Engineer: Which surface does the binder cover? The target is a RelE/ParE family toxin from a type II toxin-antitoxin system of Streptomycetaceae.

Target sequence: MSYRVQYTNQAEDGLKPLSAAQIRTFKNAVDSSIGRDPYSSGSSQVGNDRDRREATVSGVFVRYTVSAGVLVVTVTRTVAW

Starting minibinder, 71 residues: SRRRRIRFKLRQLIEHGREIENNTNPDVTPQFTSAVVAYISIFLRRYGYLLSDRTRRELQRLLRAAEAKLA

This is the structural model for those sequences.
Amino acid sequence: MSYRVQYTNQAEDGLKPLSAAQIRTFKNAVDSSIGRDPYSSGSSQVGNDRDRREATVSGVFVRYTVSAGVLVVTVTRTVAW
Amino acid sequence: SRRRRIRFKLRQLIEHGREIENNTNPDVTPQFTSAVVAYISIFLRRYGYLLSDRTRRELQRLLRAAEAKLA
Repeated sequence: MSYRVQYTNQAEDGLKPLSAAQIRTFKNAVDSSIGRDPYSSGSSQVGNDRDRREATVSGVFVRYTVSAGVLVVTVTRTVAW
Repeated sequence: SRRRRIRFKLRQLIEHGREIENNTNPDVTPQFTSAVVAYISIFLRRYGYLLSDRTRRELQRLLRAAEAKLA
């Protein structure tokens, strides 16, 4: 069905400027967008690796990797304001 | 608290700005740099009056260096 989205410690640190409610809204938006299709046209690959991607979700910059074999997206960096 | 979140945001923006300036991390992409430029600009407009002169000038310097990398 969809990808399970997980967050590294570095990615969680990037969300600290946000309130708990904003973080919940952001993570839900990631689940429904990147989680449903991590390769969608709203994202861009980084360098020559299709599985290393970045996007903006709810005004938050998101860098993530896709492990298609196990249906996992790992968010590795966020920049929030 | 609001002050704590503002401080976290400042620390992160300085760290990101220095990362861009040093340009030693292949993860520094144009999209990452553009986001950091936008967020430093907003932060200075909203919270610049709360910063010491030294901190404000450092953040302004980092902003200009990042903008130059986008040009």

Analyst: It covers target strands bearing charged Arg52, Glu54, Arg63 and Arg77 and nonpolar Phe61 and Val79, along with Trp81 and the stretch from Asp13 to Pro17. The binder uses two helices and the loop between them. The structures and binding effects discussed here may be plausible, but all are computed, not measured.

Engineer: With the start as our reference, what does the swap Tyr39Trp do?

Analyst: Tyr39, in the second helix, hydrogen-bonds to the target's Gly59 backbone and rests against its Val79, Ala80 and Trp81. The swap is predicted to be harmful. Tryptophan keeps the packing but loses the bond, so the tyrosine hydroxyl probably matters.

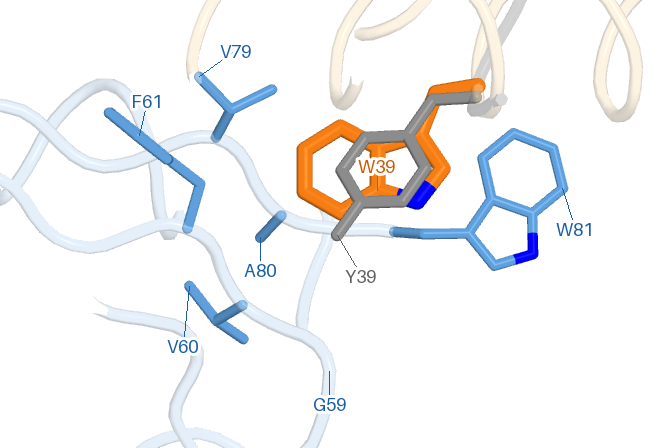
Tyr39Trp, with the old side chain gray, the new one orange, and target residues including Gly59 and Trp81 blue. In every panel, a dashed line is a polar contact in that particular model; the text counts only contacts that most of the models share.

Engineer: And Phe8His, in the first helix?

Analyst: Phe8 only grazes target Lys16. This candidate is predicted to be harmless but no better, so the reference stays. Histidine meets Lys16 and hydrogen-bonds to target Asp13, yet those contacts bring no evident gain.

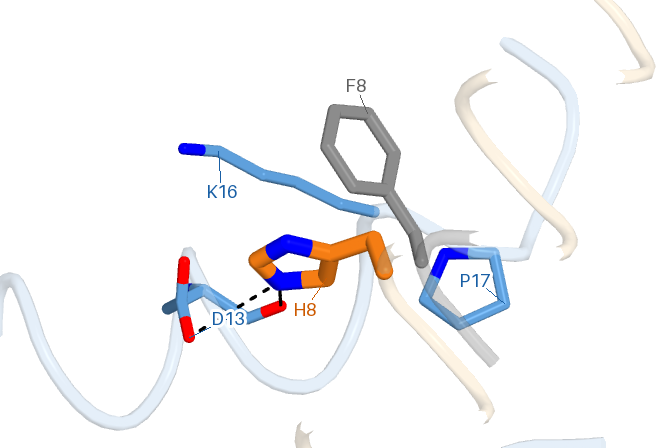
Phe8His beside target Asp13, Lys16 and Pro17.

Engineer: What about Glu19Asp together with Thr29Arg?

Analyst: Glu19, in the first helix, forms a salt bridge with target Arg77, while Thr29, in the loop, hydrogen-bonds to target Glu54 and Arg63. The pair is predicted to be severely harmful, and no reliable bound arrangement emerges. Aspartate may fall short of Arg77, or arginine may repel Arg63, but neither swap can be singled out.

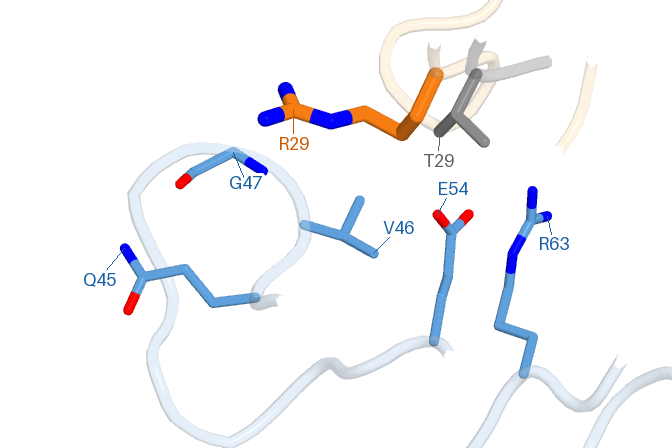
Thr29Arg near target Val46, Glu54 and Arg63.

Engineer: How does Asp27Leu fare?

Analyst: Asp27, in the loop, forms salt bridges with target Arg52 and Arg63, and its backbone hydrogen-bonds to Arg63. Leucine is predicted to be very harmful. The binder's placement becomes uncertain, plausibly because the two arginines lose their negative partner.

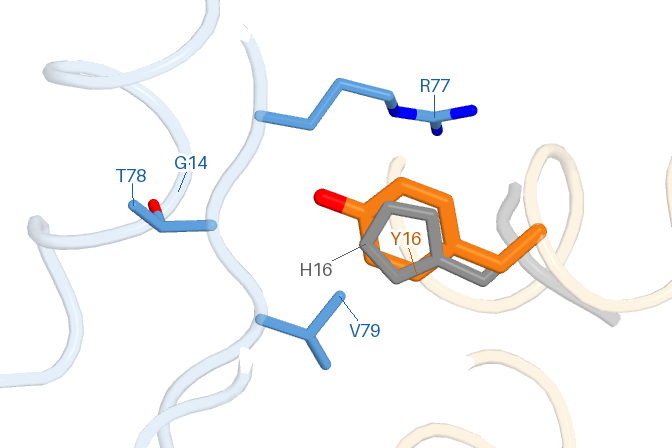
His16Tyr near target Arg77 and Val79.

Engineer: That close-up belongs to another candidate, His16Tyr, which precedes Asp27Leu and starts from the same reference. What does it do?

Analyst: His16, in the first helix, hydrogen-bonds to target Arg77 and leans on target Val79. The swap is predicted to be harmless, with no advantage. Tyrosine keeps only the Val79 contact, and binder Lys9 leaves target Trp81, suggesting that the histidine's bond is dispensable. The reference is therefore still the starting design when Asp27Leu is made.

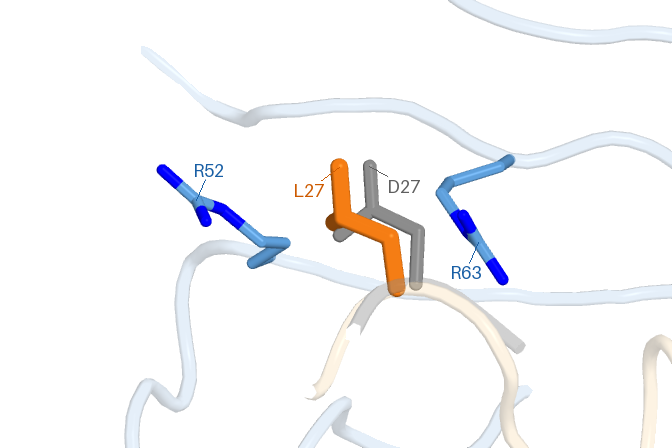
Asp27Leu facing target Arg52 and Arg63.

Engineer: What happens with Thr29Glu?

Analyst: Thr29 sits against target Glu54 and bonds to both it and target Arg63. Glutamate is predicted to be strongly harmful, leaving no trustworthy complex. Repulsion from Glu54 is possible, though the arginine candidate also fares badly, so the site may simply need something small and neutral.

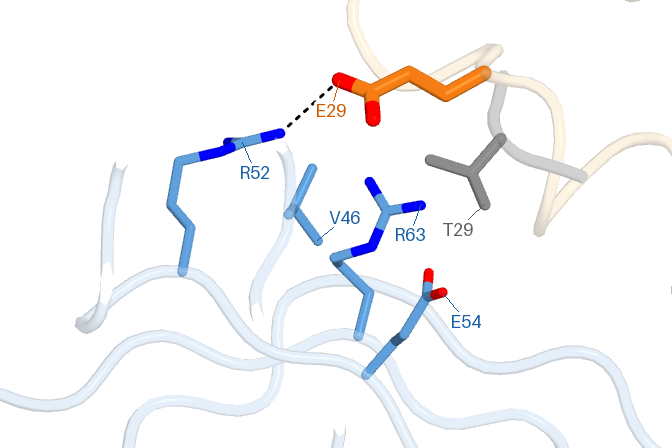
Thr29Glu among target Arg52, Glu54 and Arg63.

Engineer: And Asp27Trp?

Analyst: This replaces the aspartate bridging target Arg52 and Arg63. It is predicted to be severely harmful, with no dependable placement of the binder. A large ring apparently cannot stand in for the charge.

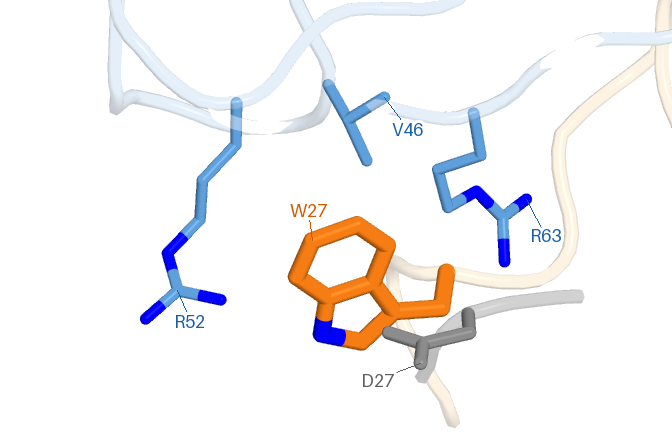
Asp27Trp beside target Val46, Arg52 and Arg63.

Engineer: What about Phe8Asn with Tyr47Leu?

Analyst: Phe8 brushes target Lys16, and Tyr47, in the second helix, has no steady contact. Together the swaps are predicted to be helpful, and this candidate becomes the reference. Asn8 rests on Lys16, Leu47 grazes target Trp81, and binder Arg5 gains target Leu18. A closer fit may explain it, but neither swap alone can take the credit.

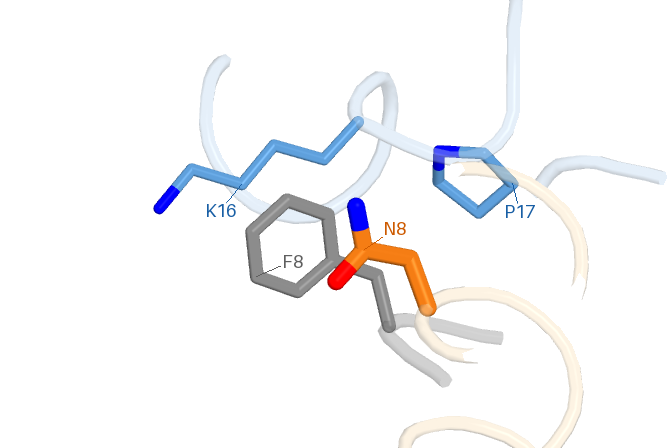
Phe8Asn next to target Lys16 and Pro17.

Engineer: From there, what does Ile42Arg do?

Analyst: Ile42, in the second helix, lies against target Trp81. Arginine is predicted to be harmless, changing little, and is not kept. It touches the same ring, perhaps using its hydrocarbon stem as isoleucine would.

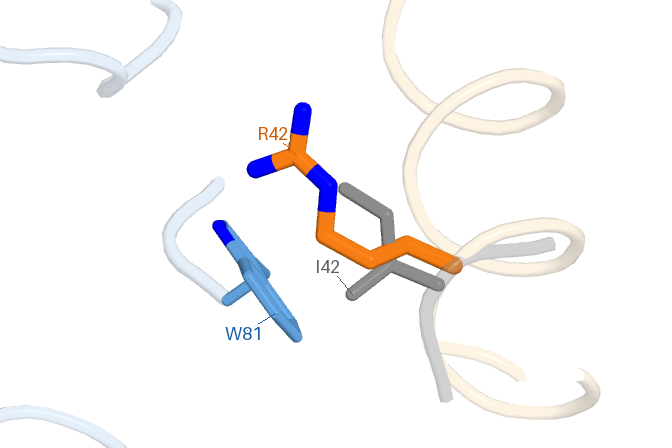
Ile42Arg beside target Trp81.

Engineer: And Arg5Asn?

Analyst: Arg5, early in the first helix, stretches along target Pro17, Leu18 and Ser19. Shortening it is predicted to be harmful. Asparagine only skims target Lys16 and Pro17, and binder Asn8 loses Lys16, so reach seems to count here.

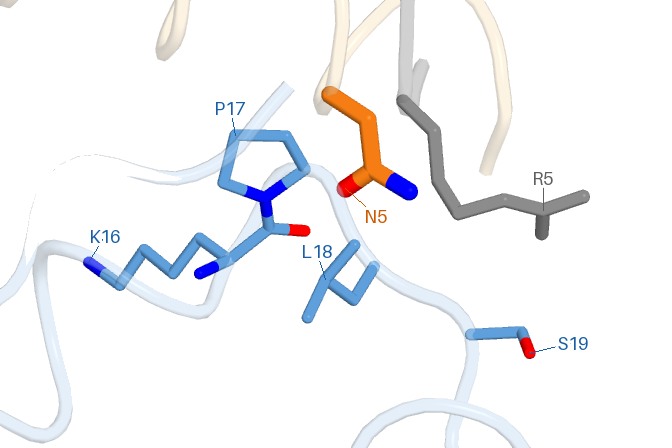
Arg5Asn with target Lys16, Pro17, Leu18 and Ser19.

Engineer: How about Lys9Phe?

Analyst: Lys9, in the first helix, touches target Pro17 and Trp81. Phenylalanine is predicted to be harmful. It adds target Ala80, while binder Arg5 bonds to the Pro17 backbone and binder Leu47 settles on Trp81. However, binder Asn8, Tyr39 and Ile42 lose target Lys16, Ala80 and Trp81, respectively. The ring probably crowds its neighbors.

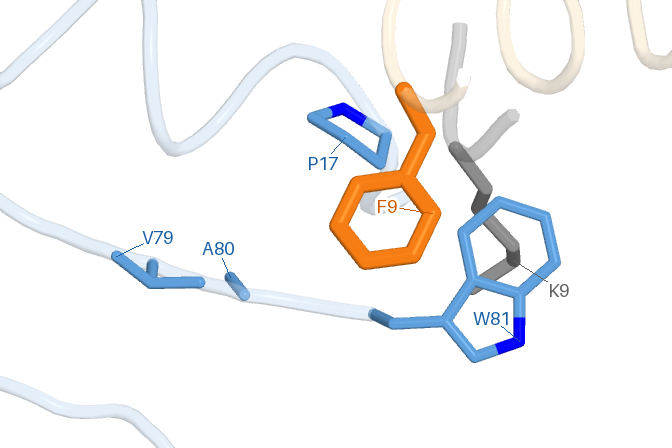
Lys9Phe amid target Pro17, Ala80 and Trp81.

Engineer: What does Asp27Gln give?

Analyst: Asp27 still pairs with target Arg52 and Arg63. The swap is predicted to be harmful. Glutamine preserves the backbone bond to Arg63 but neither salt bridge. Taken with leucine and tryptophan, this points to a need for negative charge.

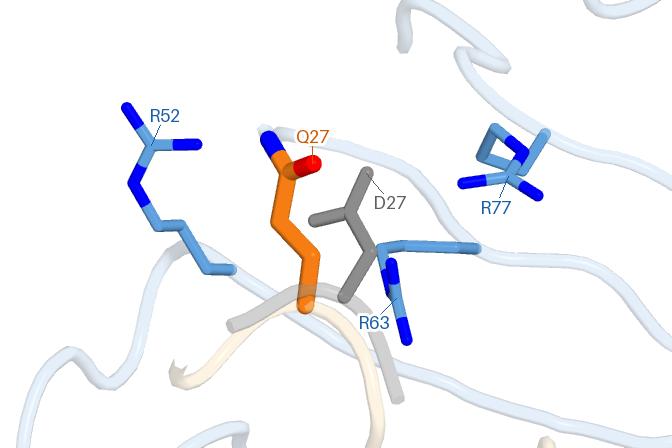
Asp27Gln near target Arg52, Arg63 and Arg77.

Engineer: And Gln31Lys, in the second helix?

Analyst: In the reference, Gln31 rests on target Glu54. Lysine is predicted to be helpful and is carried forward. It lies across target Glu54, Ala55 and Phe61, and binder Asn8 gains target Pro17. Broader packing is a likely reason, and positive charge near Glu54 may contribute, although no salt bridge appears.

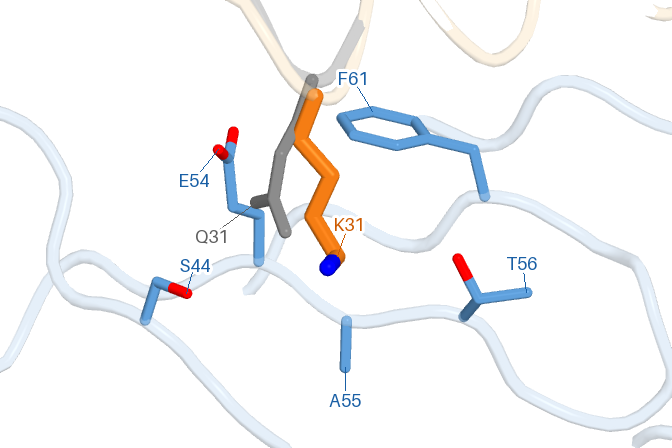
Gln31Lys with target Glu54, Ala55 and Phe61.

Engineer: What about Lys9Ala?

Analyst: Lys9 still contacts target Pro17 and Trp81. Trimming it is predicted to be helpful, giving a new reference. Alanine keeps both contacts, and binder Leu47 closes onto Trp81, though binder Asn8 leaves Pro17. Given the phenylalanine result, a small side chain seems to suit this space.

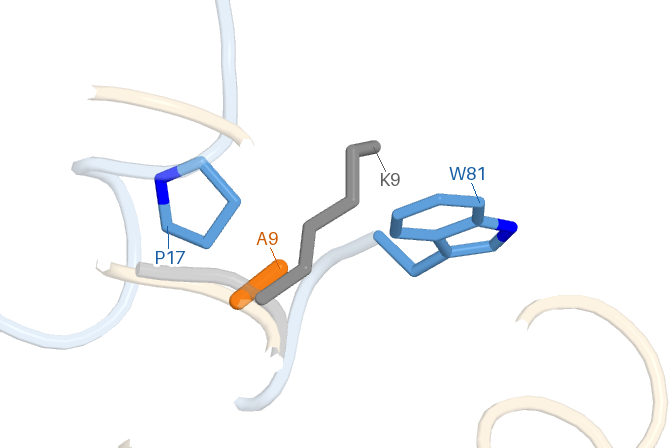
Lys9Ala beside target Pro17 and Trp81.

Engineer: How do His16Asp and Ile42Arg fare together?

Analyst: His16 bonds to target Arg77 and touches target Val79, while Ile42 meets target Trp81. The combination is predicted to be very harmful. Asp16 forms a salt bridge with Arg77 but loses Val79, and Arg42 stays on Trp81. The binder shifts, its Ala35 reaching Val79 and its Arg5 leaving target Pro17, Leu18 and Ser19. Ile42Arg alone changes little on an earlier reference, so suspicion falls on losing the ring at position 16, though a joint effect remains possible.

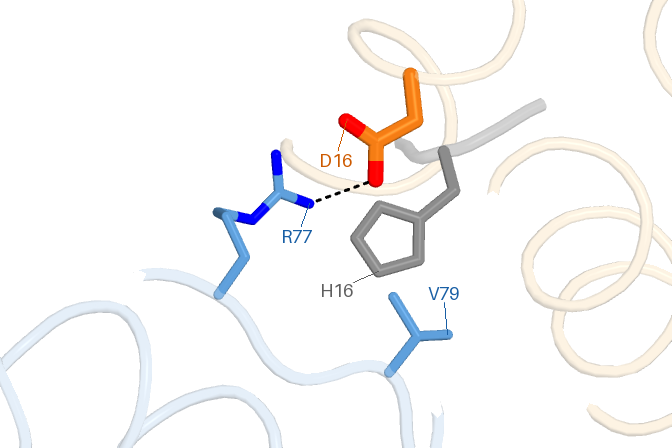
His16Asp facing target Arg77 and Val79.

Engineer: And Gln12Leu?

Analyst: Gln12, in the first helix, hydrogen-bonds to the side chain and backbone of target Asp13 and touches target Pro17. Leucine is predicted to be helpful, and it joins the reference. It nestles against target Asp13, Gly14 and Pro17, while binder Arg11 gains a salt bridge with Asp13. These gains apparently outweigh the lost bonds and two close approaches of like charges: binder Arg11 to target Lys16, and binder Glu15 to Asp13.

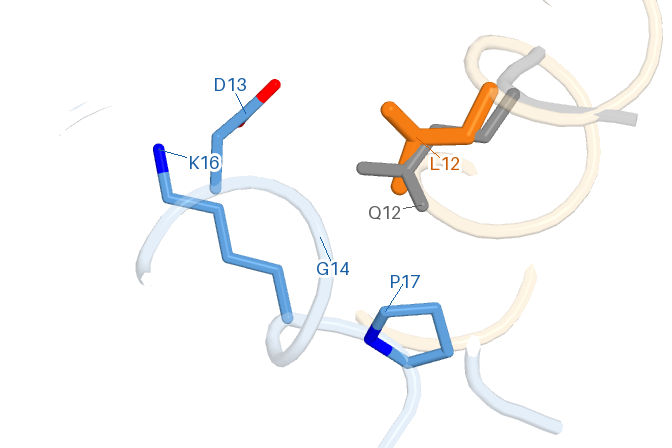
Gln12Leu with target Asp13, Gly14, Lys16 and Pro17.

Engineer: What does Ile42Arg do on this reference?

Analyst: Ile42 again lies on target Trp81. The swap is predicted to be harmless, without real gain. Arginine holds the same contact, which may be why little changes, and isoleucine stays.

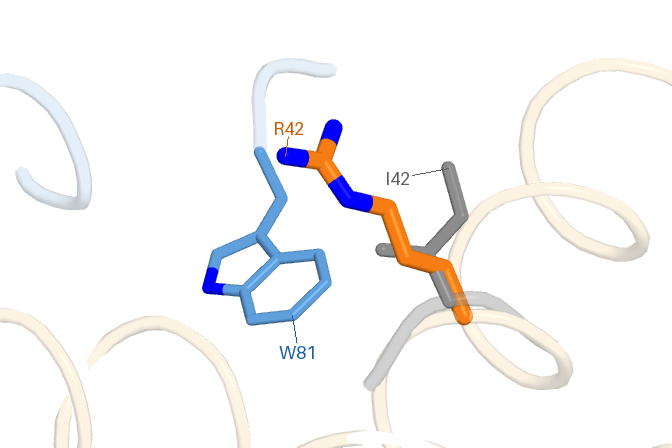
Ile42Arg next to target Trp81.

Engineer: Which candidate is best overall?

Analyst: The one carrying Phe8Asn, Lys9Ala, Gln12Leu, Gln31Lys and Tyr47Leu. It is predicted to be far better than the start, with a confidently modelled interface.

Its sequence: SRRRRIRNALRLLIEHGREIENNTNPDVTPKFTSAVVAYISIFLRRLGYLLSDRTRRELQRLLRAAEAKLA

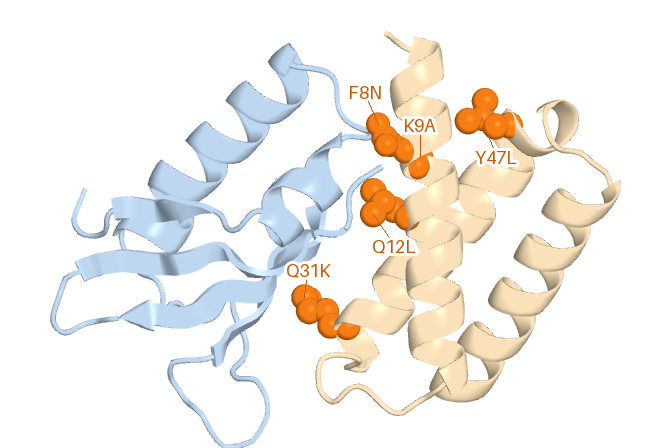
The final complex, with the target pale blue, the binder pale orange, and the changed side chains as orange spheres.

Engineer: So what does this target want from a binder?

Analyst: The predictions favor a binder loop with negative Asp27 facing target Arg52 and Arg63, and small, polar Thr29 bonding to target Glu54 and Arg63. In the binder's second helix, they favor Lys31 across target Glu54 and Phe61, and Tyr39 with its hydroxyl, while position 42 accepts isoleucine or arginine. Binder Phe32 and Ala35 also cover Phe61, though neither is varied.

In the binder's first helix, they favor long Arg5, small Ala9 and nonpolar Leu12 around target Pro17, and probably a ring at position 16 over target Val79. Binder Glu19 keeps its salt bridge with target Arg77, but is never changed alone. The predictions argue against neutralizing binder position 27, putting a long charged residue at 29, shortening 5, or placing a bulky ring at 9 or tryptophan at 39.